Interviewer: What surface does this minibinder cover on its target, DNA-directed RNA polymerase subunit Rpo4?

Designer: It covers an exposed strand near the target's N terminus, the loop leading into it, and a neighbouring helical face that is largely hydrophobic with charged edges.

Interviewer: The target sequence is: MSSTTVLKALEEKQLSNSEAYAILRSVVEKTREETGTVSLLLSRVLEYLEKNHRIPPEKAGELRAFLESKGLKEETIVILMNICPSTLDELRYLMELEEKLPEQGVLEEILSTLSKYCVSESPG

The starting binder is: GLQVRERELANGDGPQAVVEFNGIPPDEPNITLLVVVSFDPSLSDARRRRLVDALEDELIAAGENFEIIVQ

Here is the predicted structure of the unmutated complex.
Amino acid sequence: MSSTTVLKALEEKQLSNSEAYAILRSVVEKTREETGTVSLLLSRVLEYLEKNHRIPPEKAGELRAFLESKGLKEETIVILMNICPSTLDELRYLMELEEKLPEQGVLEEILSTLSKYCVSESPG
Amino acid sequence: GLQVRERELANGDGPQAVVEFNGIPPDEPNITLLVVVSFDPSLSDARRRRLVDALEDELIAAGENFEIIVQ
């Protein structure tokens, strides 16, 4: 996996597919307006994100803030937002990076909240 | 899968934010990096060009197959 070192970041943030989609569709809209075309790469990434997001882009920030309020690691948050687990067993499995699992009531709250945001259209 | 990182920068000497889209889905053998660069509105066109050129040089040196979009 290559990475650039041109820019030293003060902060770095991993994005879920839904968050990335929100950004990229705006980029595509602007690029099409300015140049009349969209490159093959840009088009392919947008197509991937369109097919592989489970949360409406306009609501992703709210869900992310909720999950952050539960003290979850960024990596866990991104995984949950991309996978949208539908059972407690799936949720527990996806939390393997957490040092300590949240209490049962918190897990149920997380799962319930995910079910409100996650749409069923794009399972891979 | 696709890995997306957003980097926020503290000062106005360079791009204000860089969003990298890395790891095109595995049905493509040549992974390509898409980089979206946002600049502080106050940066001159000349400075923006120099920063984009430096980023391109670094990506070329790293052997990346990339595209840069300036927002």

How are edits judged?

Designer: Structures and outcomes alike are computed, with a predicted interface score standing in for any assay. Each round is compared with the reference, the best design so far.

Interviewer: The first round pairs E28A with E67G. What happens?

Designer: Binder E28 forms a salt bridge with target R44, while binder E67 hydrogen-bonds to target S39 and rests against L41. The variant is far inferior by the score. It has no reliable predicted placement. Losing both polar anchors may explain that, though their shares can't be separated.

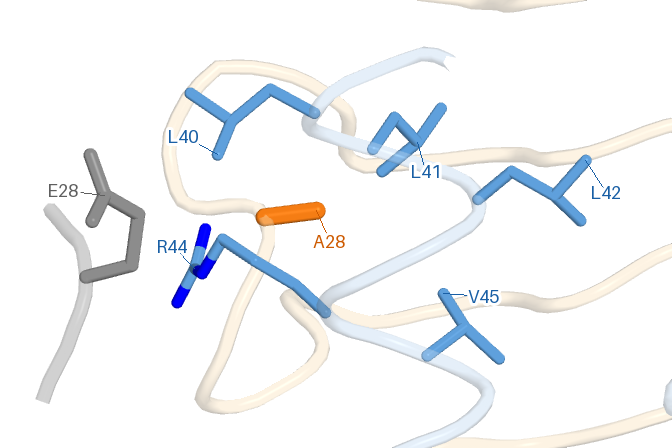
E28A, overlaid on the earlier pose near target L40, L41, L42, R44 and V45, with the old side chain gray, the new one orange and target residues blue. Here and below, any dashes link polar atoms that lie close in one sampled model; the text follows the consensus of the predictions, so the two can differ.

Interviewer: What about P25D with T32P?

Designer: Both sit in binder loops, where P25 lies against target Y48 and T32 has no consistent contact. The predicted effect is strongly positive, and this becomes the reference. Binder P32 now meets target L41, while D25 only grazes target R44. Proline may add nonpolar contact and stiffen the loop, but neither edit can take the credit alone.

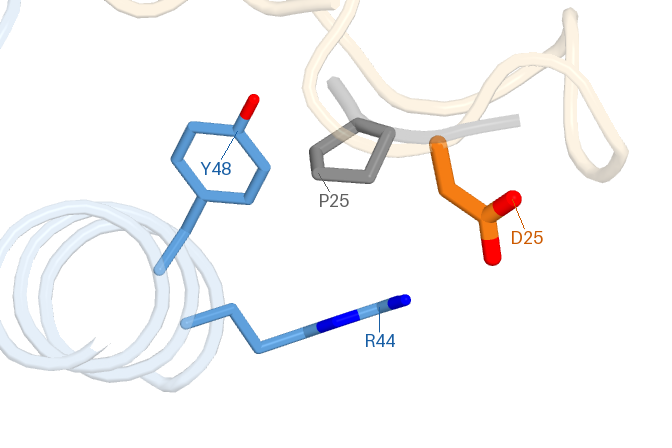
P25D beside target R44 and Y48.

Interviewer: And L2H, in the binder's first strand?

Designer: L2 sits against target Y48 and L49, with a backbone hydrogen bond to Y48. Histidine is inferior by the score, so leucine stays. H2 still touches target Y48 and hydrogen-bonds to N17, but leaves L49. The new polar bond probably doesn't repay the lost hydrophobic cover.

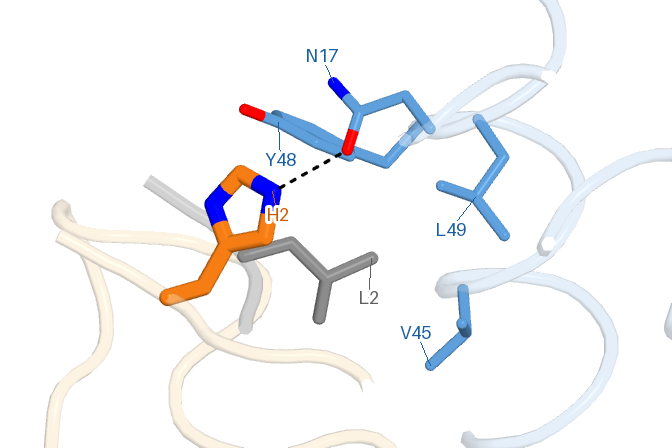
L2H with target N17, V45, Y48 and L49.

Interviewer: How does F21M fare?

Designer: F21, on the binder's second strand, presses against target L24 and V45. The edit has a large negative predicted effect. Methionine only brushes V45, and binder L9 loses target L7. A flexible chain apparently fills this hydrophobic space less well than a broad, rigid ring.

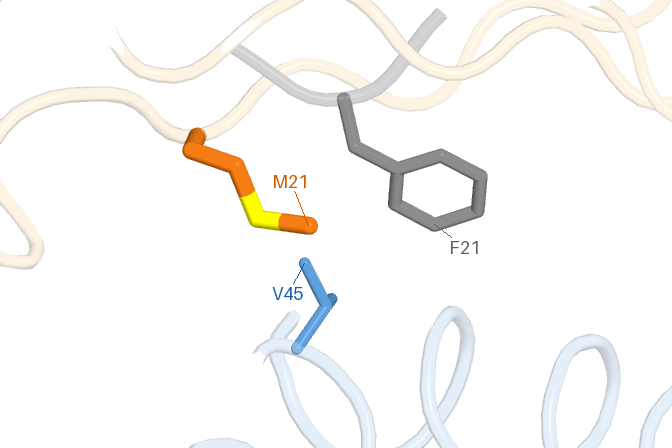
F21M near target V45, with the old binder overlaid on the new pose.

Interviewer: What does Q71K do?

Designer: Q71, the binder's C-terminal residue, touches target V27 and K30. By the score, lysine is far inferior. It keeps V27 but loses K30, and binder V36 also comes off target V27. Repulsion between the two lysines is a plausible cause.

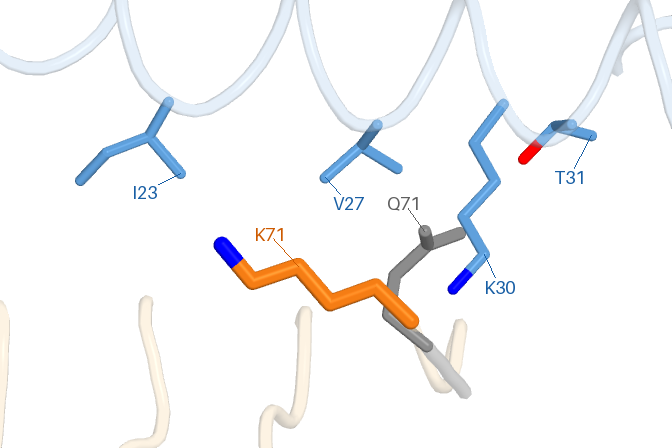
Q71K with target I23, V27, K30 and T31.

Interviewer: And G23M?

Designer: G23, on the binder's second strand, has no side chain and no lasting target contact. Here the predicted effect is large and positive, so M23 joins the reference. It lies across target R44, V45 and Y48, while neighbouring binder I24 gives up R44 and V45. Methionine seems to fill space that glycine leaves empty along this helix.

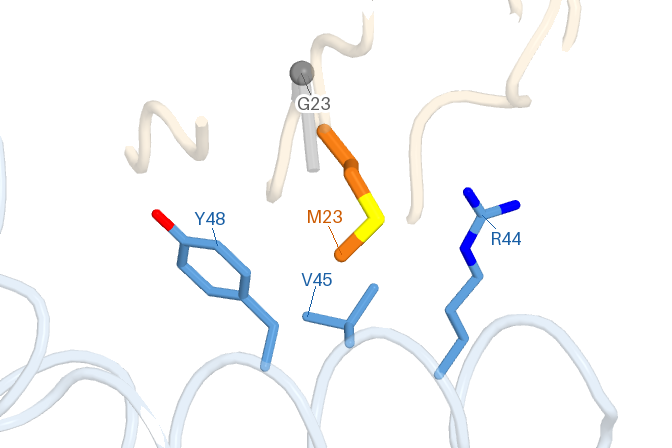
G23M with target R44, V45 and Y48.

Interviewer: What comes of N11W together with E58M?

Designer: Binder N11, in a loop, hydrogen-bonds to the backbone of target V6, and E58, on the binder's helix, leans on target L7. The pair is far inferior by the score and is dropped. No dependable pose emerges. Both edits face the target's N-terminal loop and might disturb its fit, but this round can't divide the blame.

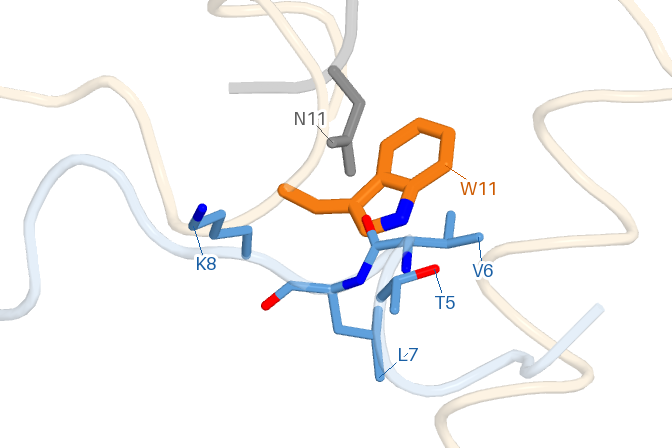
N11W, overlaid on the earlier pose, with target T5, V6, L7 and K8.

Interviewer: How about A10Q?

Designer: Binder A10 pairs its backbone with target K8 and touches L10. The predicted effect is essentially neutral, and alanine stays. Glutamine makes only glancing contact with those residues, suggesting that a longer side chain has little to offer here.

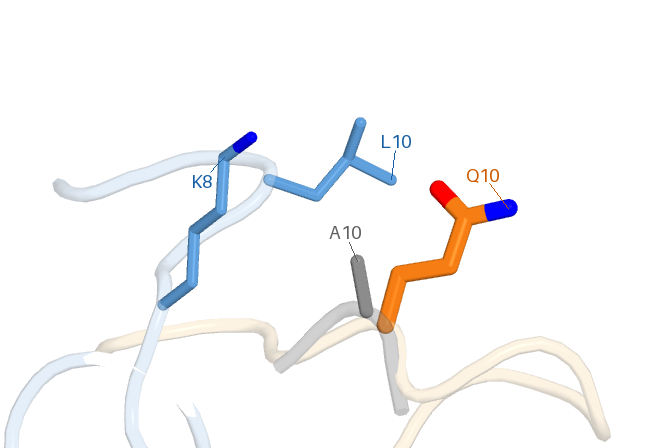
A10Q beside target K8 and L10.

Interviewer: What happens with P32L?

Designer: Binder P32 rests on target L41. Leucine proves far inferior by the score. It still touches L41, but binder L9 loses target L7, A10 loses its backbone bond to target K8, and A54 leaves target S3. The local contact doesn't explain this; perhaps proline holds a loop shape that helps seat the rest of the binder.

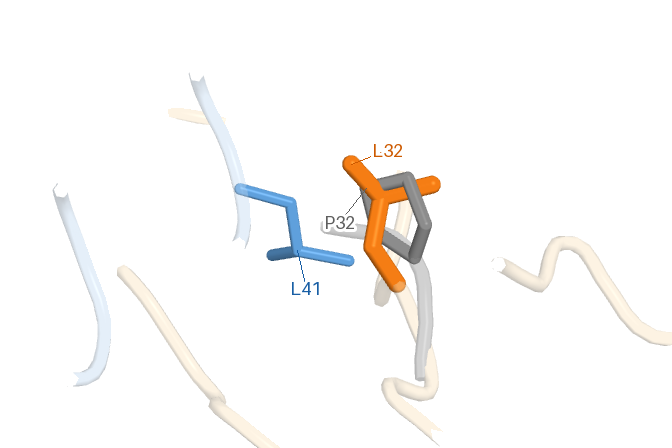
P32L beside target L41.

Interviewer: And E6N combined with E67I?

Designer: Binder E6 pairs its backbone with target K13 and touches K13 and L15, while E67 holds target S39 and L41. The predicted effect is strongly negative. The binder adopts a different pose, with N6 making no stable contact and I67 against target L41 and L42. Disrupted strand pairing, the missing S39 bond, or both could be responsible.

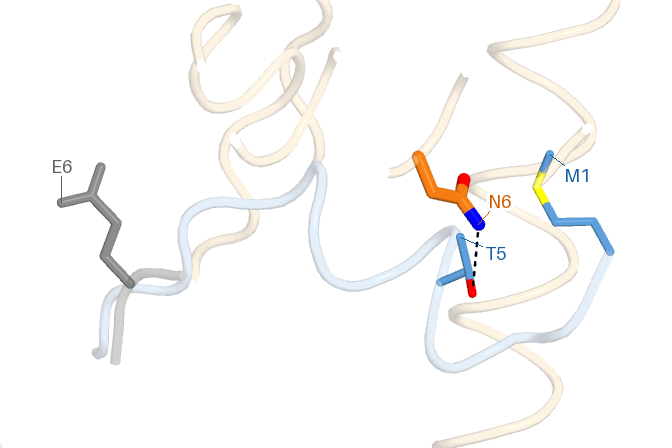
E6N with target M1 and T5, the old binder overlaid on the new pose.

Interviewer: What about G1N with L34E?

Designer: Binder G1 just skims target Y48, whereas L34, on the third strand, nestles among target L24, L41, L42 and V45. This variant is far inferior by the score, and its placement is uncertain. Burying a charge in that hydrophobic patch is the likelier cause, although L34E isn't isolated.

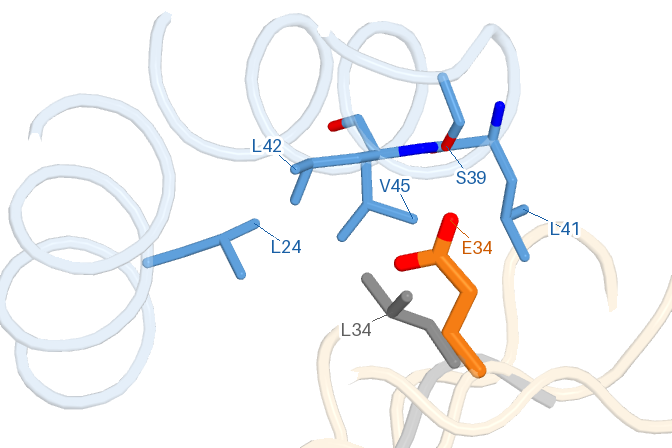
L34E, overlaid on the earlier pose, with target L24, S39, L41, L42 and V45.

Interviewer: How does E67L fare by itself?

Designer: E67, on the binder's fourth strand, hydrogen-bonds to target S39 and touches L41. Replacing it has a large negative predicted effect. Leucine reaches target L41 and L42, but the pose shifts and binder D25 loses the salt bridge it has with target R44 in the reference. Glycine, isoleucine and leucine all lack a hydrogen-bonding side chain, which suggests that the S39 bond helps position the binder.

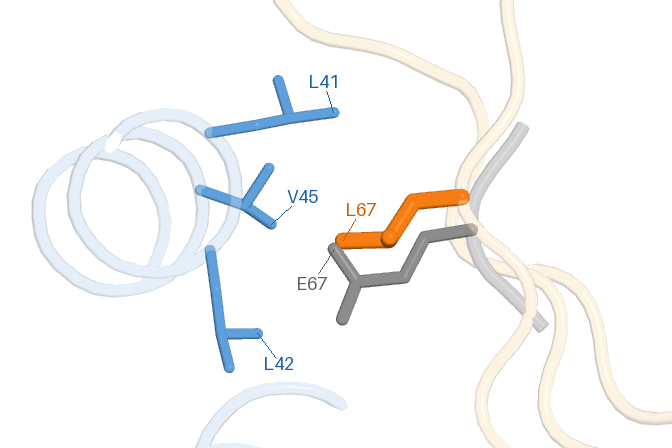
E67L with target L41, L42 and V45, the old binder overlaid on the new pose.

Interviewer: And E58F?

Designer: Binder E58 lies against target L7. Phenylalanine is far inferior by the score, leaving no trustworthy pose to inspect. Together with the round containing E58M, this hints that the site prefers a polar or charged residue despite its leucine neighbour.

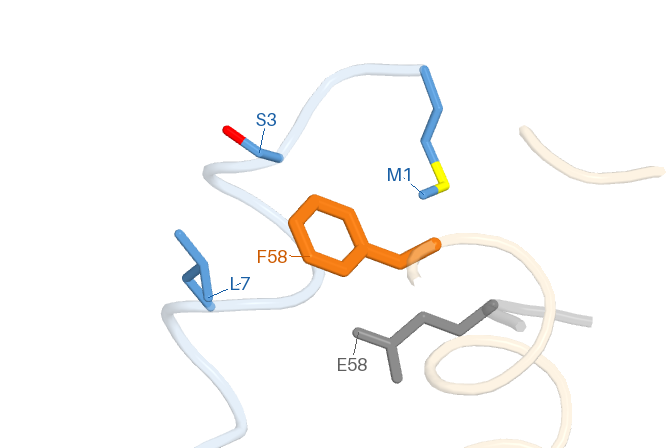
E58F with target M1, S3 and L7.

Interviewer: What does Q16L do?

Designer: Q16, on the binder's second strand, makes no regular contact with the target. The edit is superior by the score and enters the reference. L16 only brushes target L7, but binder N11 gains contact with target T5 and L7, and binder R5 with target E12, while some other contacts go. The benefit may be indirect, with a nonpolar neighbour helping the target's loop settle.

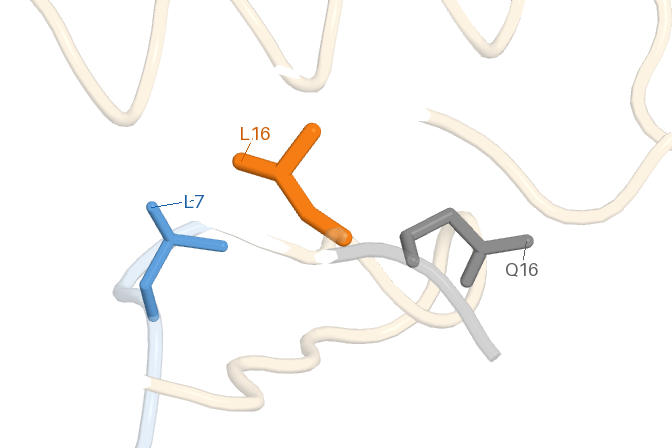
Q16L near target L7.

Interviewer: How about D25Y?

Designer: Binder D25 forms a salt bridge with target R44. The score is about unchanged, so aspartate remains. Tyrosine touches target R44 and Y48 only lightly. That bridge seems dispensable, possibly because binder E28 also pairs with R44.

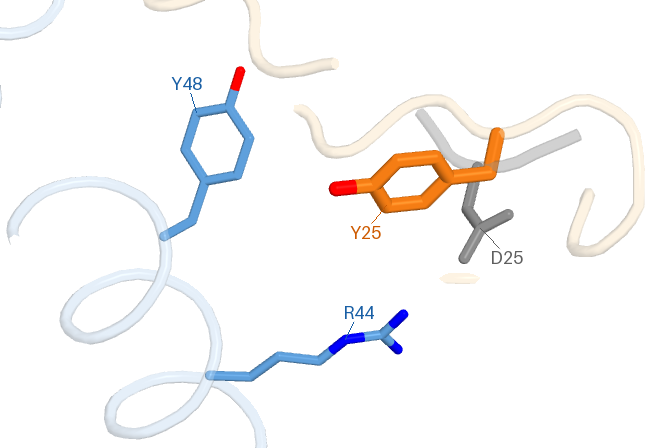
D25Y beside target R44 and Y48.

Interviewer: And N11W on its own?

Designer: In this reference, binder N11 hydrogen-bonds to the backbone of target T5 and touches T5 and L7. The predicted effect is negative, and asparagine stays. Tryptophan spreads over target T5, V6 and L7 but loses the hydrogen bond. The exposed backbone there probably suits a small polar partner better than extra bulk.

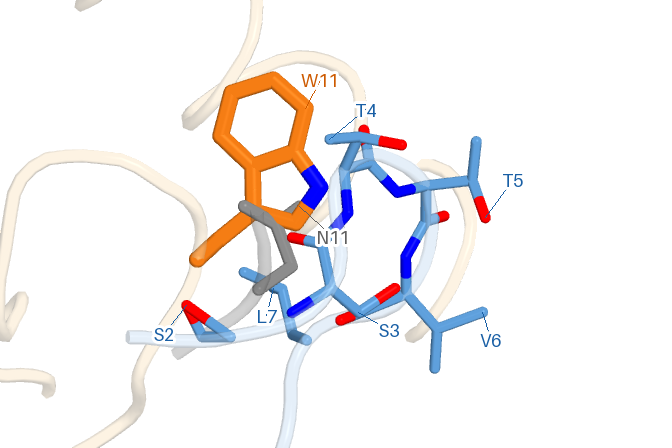
N11W with target S2, S3, T4, T5, V6 and L7.

Interviewer: Which design is best overall?

Designer: The one carrying P25D, T32P, G23M and Q16L. It is far superior to the start by the score, and its interface is predicted with confidence.

Its sequence is: GLQVRERELANGDGPLAVVEFNMIDPDEPNIPLLVVVSFDPSLSDARRRRLVDALEDELIAAGENFEIIVQ

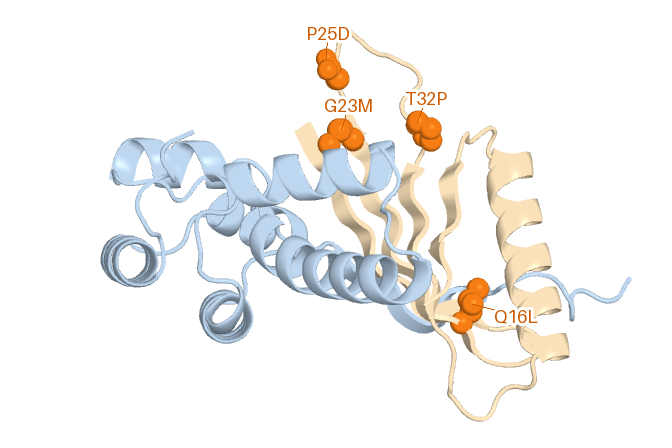
The whole final complex, with the target pale blue, the binder pale orange and side chains that differ from the start as orange spheres.

Interviewer: So what does this target want from a binder?

Designer: The predictions favor a strand that pairs with the target's exposed strand through the backbones of binder V4, E6, E8 and A10, next to a hydrophobic surface covering the target's helices. On the binder, that means leucine at 2, an aromatic ring at 21, a long nonpolar side chain at 23 and probably leucine at 34. Proline is preferred to leucine at 32, and leucine to glutamine at 16.

Around the rim they favor polar binder residues: E67 for target S39, N11 for the backbone of the target's N-terminal loop, neutral Q71 beside target K30, and glutamate at 58. An acidic partner for target R44 may help, though binder positions 25 and 10 each tolerate the substitution tried alone. The things to avoid are positive charge near target K30, hydrophobic replacements for binder N11, E58 or E67 and, most likely, any charge buried against target L41, L42 and V45.